Substitutions in a minibinder against a Paracholeplasma molybdopterin oxidoreductase

Target sequence, possibly a single domain of the oxidoreductase: MTKTMTCIRCPIGCQLMIHDNEITGNRCKRGYEYARQELSCPKRLVTTTTKTTSKLTPRLPVKTDDMIEKKYVFEVIDASRKIIVSPPINVGDVLIENLFGTGVNLISTKKIER

Starting minibinder, 91 residues: SRFSRDFIEYLKDKLEEFIENVGSEGDLEQFIEELVEENEDEDFEELPYYFFEVMNENYHKLESFAEKLGIDVDDLWDKLDRFFYKVIFSR

The binder met the target through its third and fourth helices. Helix 3 lay against target strand residues T47, T48, T49 and R59, while helix 4 also covered a target helix bearing nonpolar V73, F74 and I77. Charged target residues, including R44, K51, K70, D78 and R81, bordered the site. All structures and effects on binding were computed from models of the interface, not measured. Each mutant was made from, and compared with, the best design so far, termed the template.

The N56I mutant, built from the starting design, was predicted to be a far stronger binder. In helix 3, asparagine had touched target R59 and hydrogen-bonded to its backbone. Isoleucine gave up that bond but rested against target T49, R59 and P61, suggesting that their hydrocarbon portions suited a nonpolar partner. Nearby, binder D81 replaced W77 as a hydrogen-bond partner of target T49. This mutant became the template.

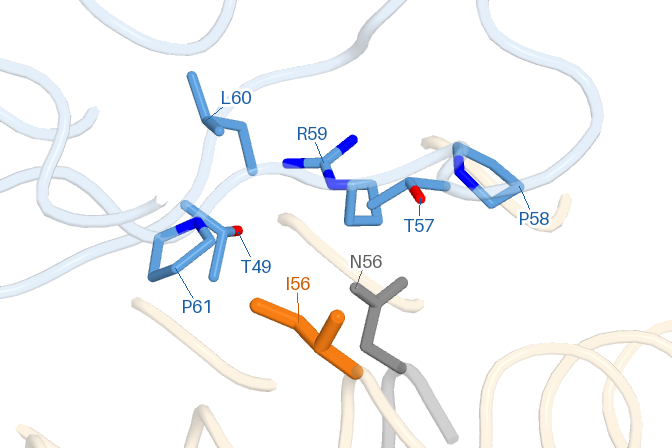
N56I beside target T49, R59 and P61, with the old side chain in gray, the new one in orange and target residues in blue. In every panel, a dashed line is a polar contact in that particular model; the text goes by what most predictions agree on, which may be fewer bonds.

For W77F with D81A, the prediction was, in a word, better. In helix 4, phenylalanine kept the tryptophan's contacts with target T49 and R59, while alanine exchanged the aspartate's hydrogen bonds to target T48 and T49 for contact with I77. Removing a charge beside a nonpolar surface may have helped, but neither substitution was tested alone. Both were carried forward.

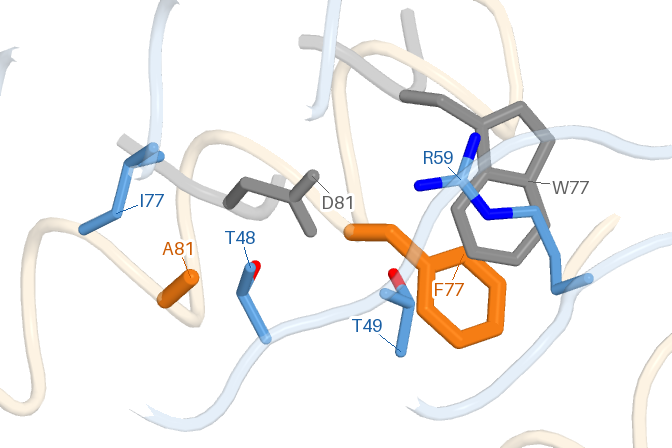
W77F and D81A with target T48, T49, R59 and I77.

With Y49N, predicted binding held. The helix 3 tyrosine had reached target T47 and T109, whereas the shorter asparagine met only T47. The ring apparently added little, and the template was unchanged.

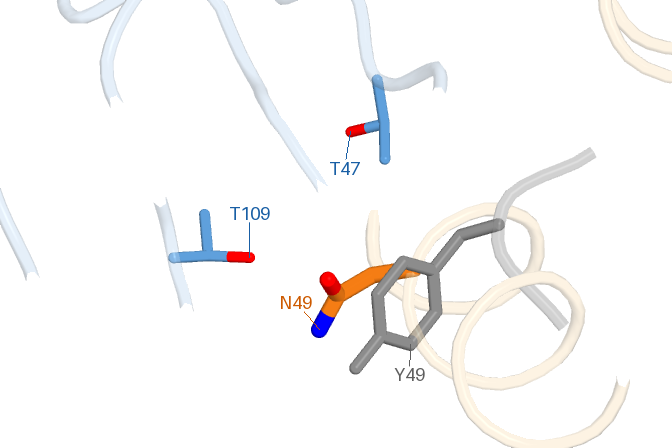
Y49N with target T47 and T109.

Following E45S, modelled binding was essentially unaltered. The helix 3 glutamate had leaned on target L45, while serine only grazed T47, suggesting that the original contact was dispensable. The substitution was not kept.

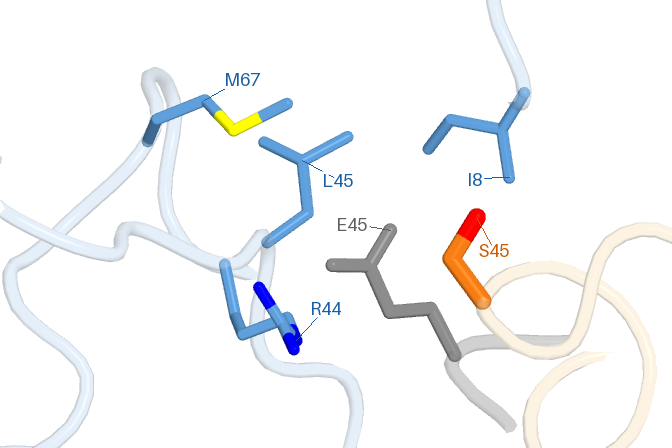
E45S with target I8, R44, L45 and M67.

The E45G and Y49H double mutant retained the template's predicted affinity. Glycine lost the contact with target L45, and histidine kept target T47 but not T109. These losses echoed those of the preceding single mutants, and the template stayed.

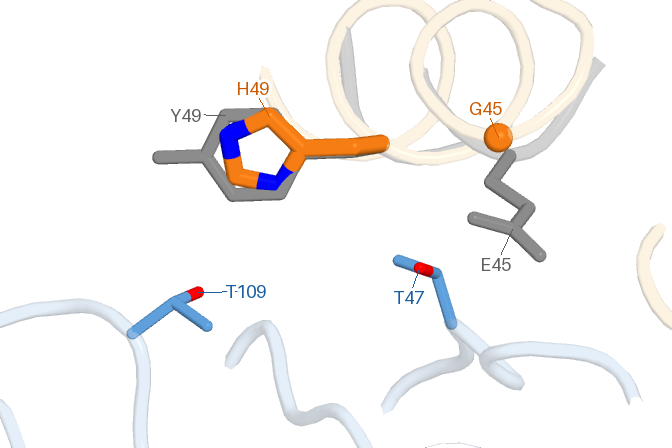
E45G and Y49H near target T47 and T109, with the old binder laid onto the new pose.

R82N appeared neutral in the prediction. The helix 4 arginine had lain across target F74 and I77 and formed a salt bridge with target D78; asparagine retained only I77. A new salt bridge between binder D78 and target R59 may have compensated. Arginine was kept.

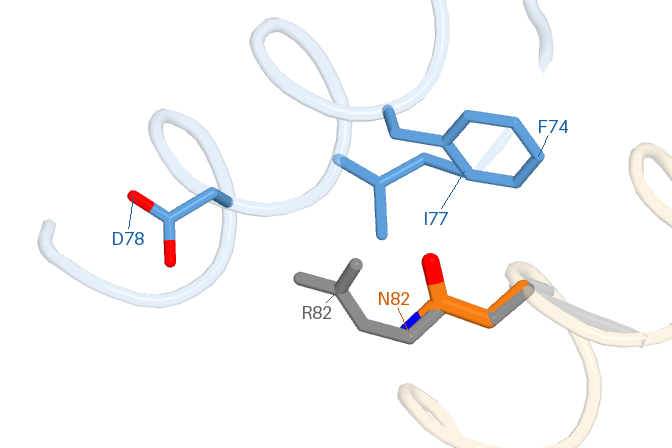
R82N with target F74, I77 and D78.

The mutant combining D43H and E45Y was computed to bind neither more strongly nor more weakly. Binder loop position 43 had no lasting target contact before or after, and tyrosine at 45 traded target L45 for K43. Neither substitution was adopted.

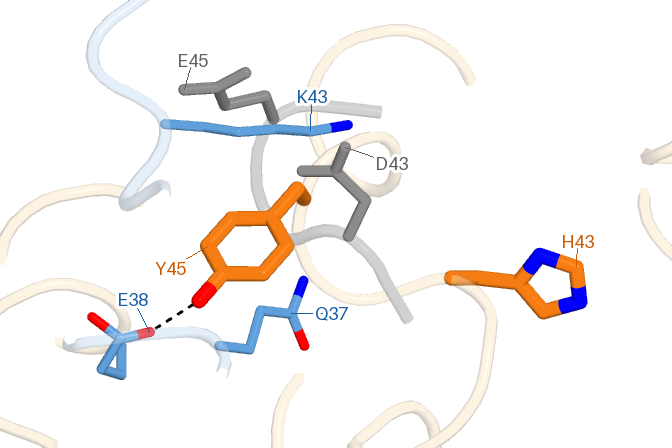
D43H and E45Y with target Q37, E38 and K43, the old binder superimposed on the new pose.

The predicted effect of Y85L could be summed up as neutral. Leucine in helix 4 preserved the tyrosine's contacts with target V46, V73, F74 and I77 but lost its hydrogen bond to the T47 backbone. Covering this nonpolar patch may have mattered more than that bond. The template kept tyrosine.

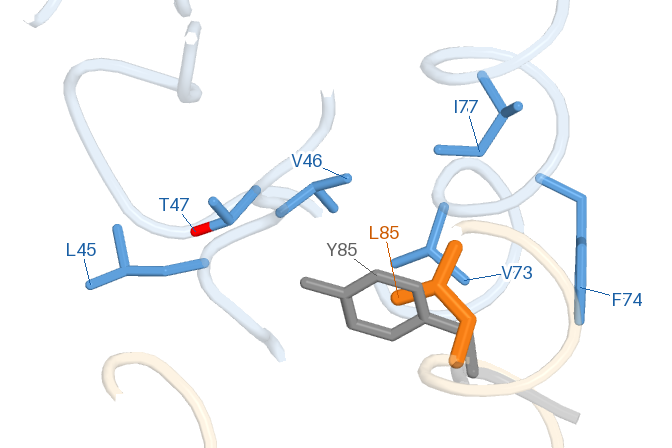
Y85L with target V46, T47, V73, F74 and I77.

With E45I and P48S together, modelled binding stayed level. Isoleucine touched target L45 as glutamate had. Serine hydrogen-bonded to target T47, which the helix 3 proline had only brushed, but the added bond brought no evident benefit in this pairing. Both were set aside.

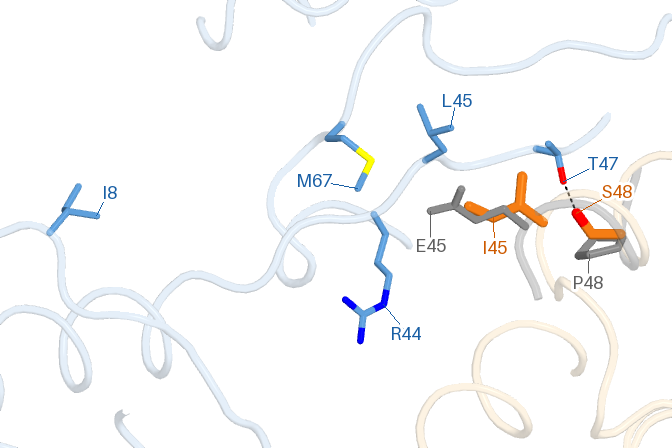
E45I and P48S with target R44, L45 and T47.

After F89V, predicted binding was much the same. The helix 4 phenylalanine had covered target R44, K70, V73 and F74. Valine lost R44 but kept the others, and its backbone hydrogen-bonded to K70, so a smaller side chain seemed sufficient. The template did not change.

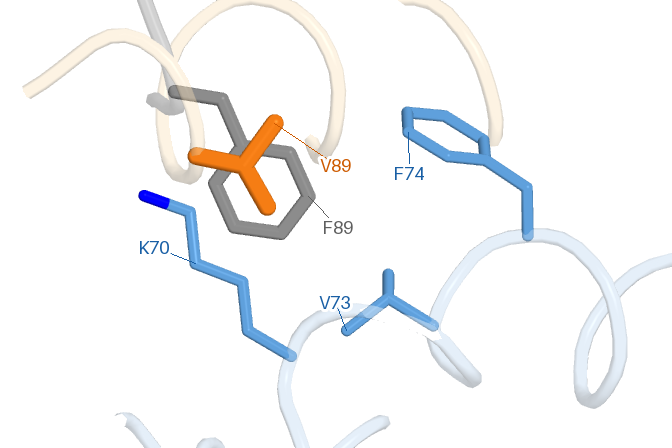
F89V near target K70, V73 and F74, with the old binder overlaid on the new pose.

P48L improved predicted affinity over the template. Where proline had scarcely reached target T47, leucine settled against it, and binder Y85 gained contact with target R44. Fuller packing on the threonine was a plausible cause, although leucine's greater preference for helices may also have contributed. This mutant became the template.

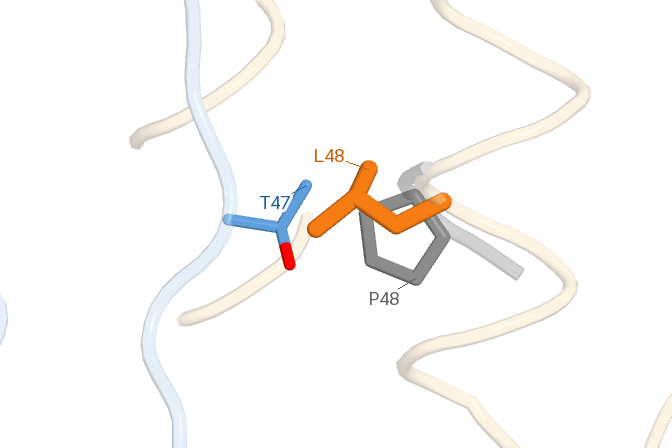
P48L with target T47.

L48K appeared to compromise binding in the model. Leucine's packing against target T47 gave way to a hydrogen bond from the binder backbone. Binder E45 also lost its packing on target L45, and binder Y85 its contact with target R44. A flexible, charged side chain probably covered this spot less well. Leucine was retained.

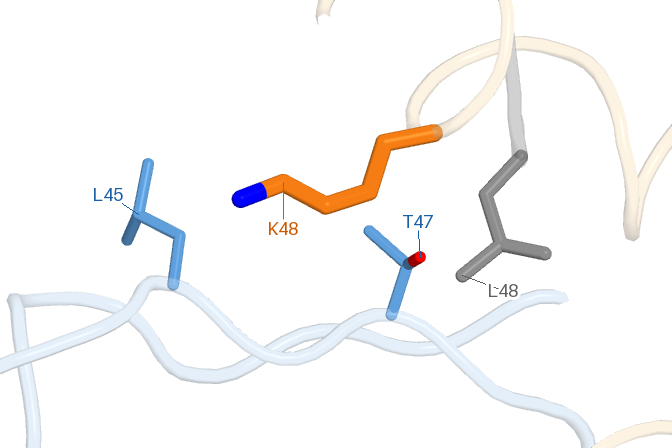
L48K with target L45 and T47.

The F89L mutant was expected to bind about as strongly as the template. Leucine reproduced the phenylalanine's contacts with target R44, K70, V73 and F74, again suggesting that an aromatic ring was unnecessary. It was not carried forward.

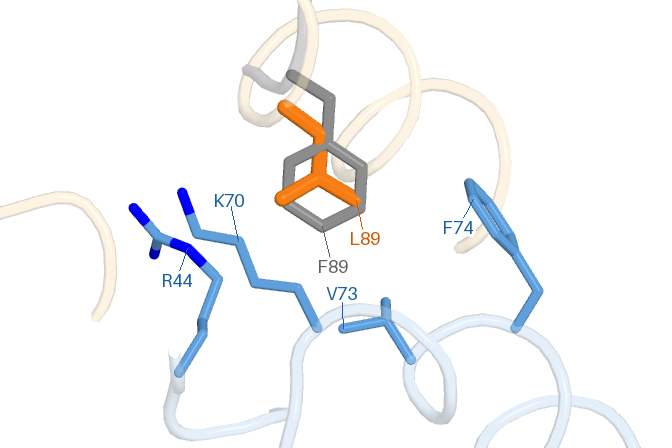
F89L with target R44, K70, V73 and F74.

For E45S combined with Y49N, the computed verdict was neutral. In this template, binder E45 formed a salt bridge with target R44, touched L45 and hydrogen-bonded to T47; serine kept all but the salt bridge. Asparagine replaced the tyrosine's glancing contacts with a hydrogen bond to target T109. These polar exchanges may have balanced, and the template stood.

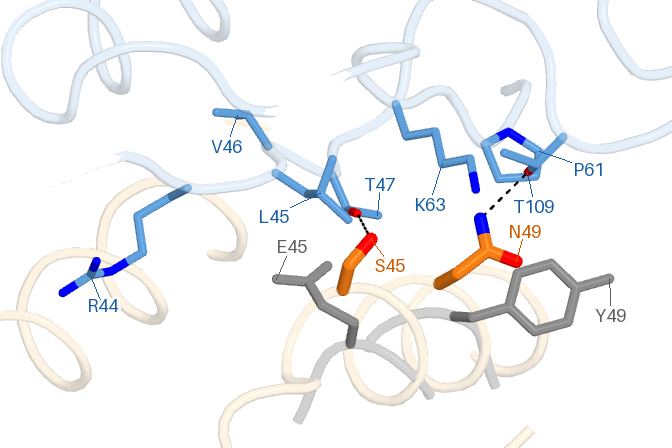
E45S and Y49N with target R44, L45, T47 and T109.

Predicted binding with R91Q held steady. Neither side chain at the binder's C-terminus engaged the target consistently, and arginine remained.

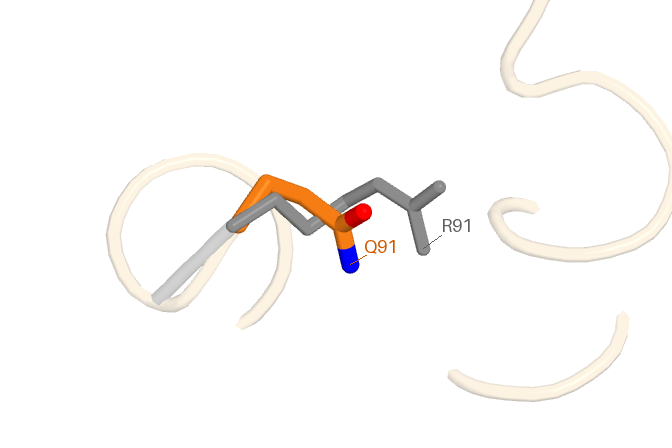
R91Q, with no target residue close enough to be drawn.

Following F89E, computed binding was little changed. Glutamate abandoned target V73 and F74 but formed salt bridges with target R44 and K70. Lying where nonpolar and basic surfaces met, this position apparently accepted either chemistry, consistent with the valine and leucine mutants. Phenylalanine stayed in the template.

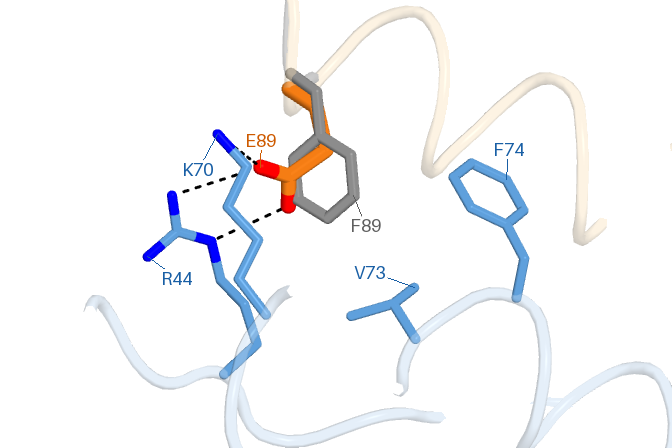
F89E with target R44, K70, V73 and F74.

E53V left predicted affinity at the template's level. Neither residue at this helix 3 position made a stable target contact. Binder Y49 gained packing against target P61 and T109, and binder I56 against target L60, without evident benefit. The substitution was dropped.

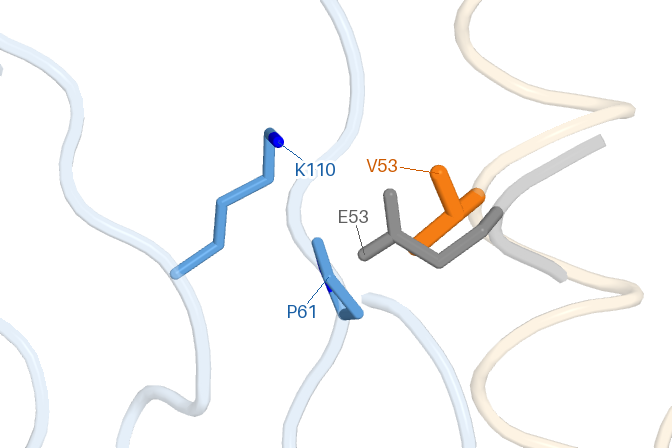
E53V with target P61 and K110.

In the model, Y50Q appeared to be neutral. This helix 3 position had no persistent target partner in either form, although binder E53 gained a salt bridge with target K110. The template was retained.

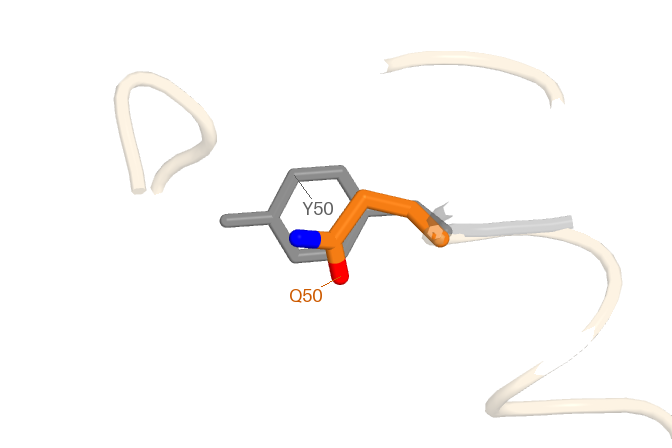
Y50Q, with no target residue near enough to be shown.

The E67K mutant was predicted to be neither a stronger nor a weaker binder. The charge reversal fell at a helix 3 position without steady target contact, and a salt bridge between binder E53 and target K110 again appeared with no clear gain. It was not adopted.

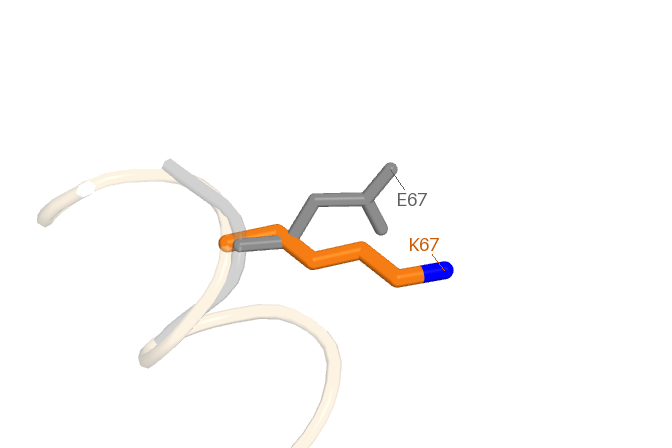
E67K, with no target residue within drawing range.

The best design overall carried N56I, W77F, D81A and P48L. It was predicted to bind far better than the starting design, and its interface was modelled with confidence.

Final sequence: SRFSRDFIEYLKDKLEEFIENVGSEGDLEQFIEELVEENEDEDFEELLYYFFEVMIENYHKLESFAEKLGIDVDDLFDKLARFFYKVIFSR

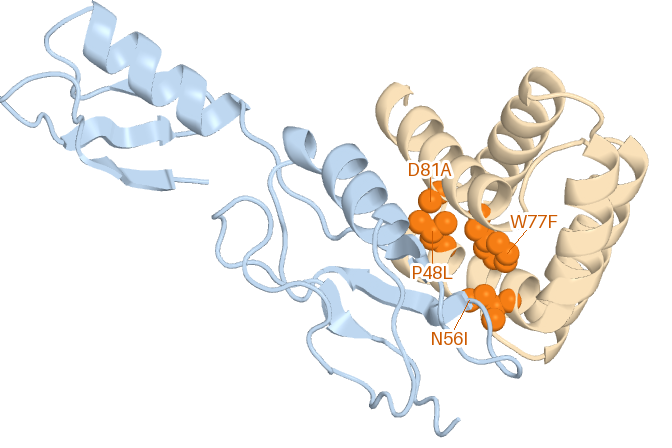
The final complex, with the target in pale blue, the binder in pale orange and side chains that differ from the start as orange spheres.

Taken together, the predictions favored nonpolar side chains against the target's strands, even where threonines offered hydrogen bonds. The clearest cases were isoleucine at binder position 56, against target R59 and P61, and leucine at 48, against target T47. Phenylalanine at 77 and alanine at 81 were favored as a pair. Binder F52 and Y59 added packing, and binder D72, D74 and D75 formed salt bridges with the basic target residues K51, R59 and R81, but these positions were never varied.

Against the target helix, the predictions accepted tyrosine or leucine at binder position 85, arginine or asparagine at 82, and either nonpolar residues or glutamate at 89. They offered no gain from the substitutions tried at 45 and 49, or at positions lacking steady contact. They argued against lysine or a return to proline at 48, asparagine at 56, and restoring tryptophan and aspartate together at 77 and 81.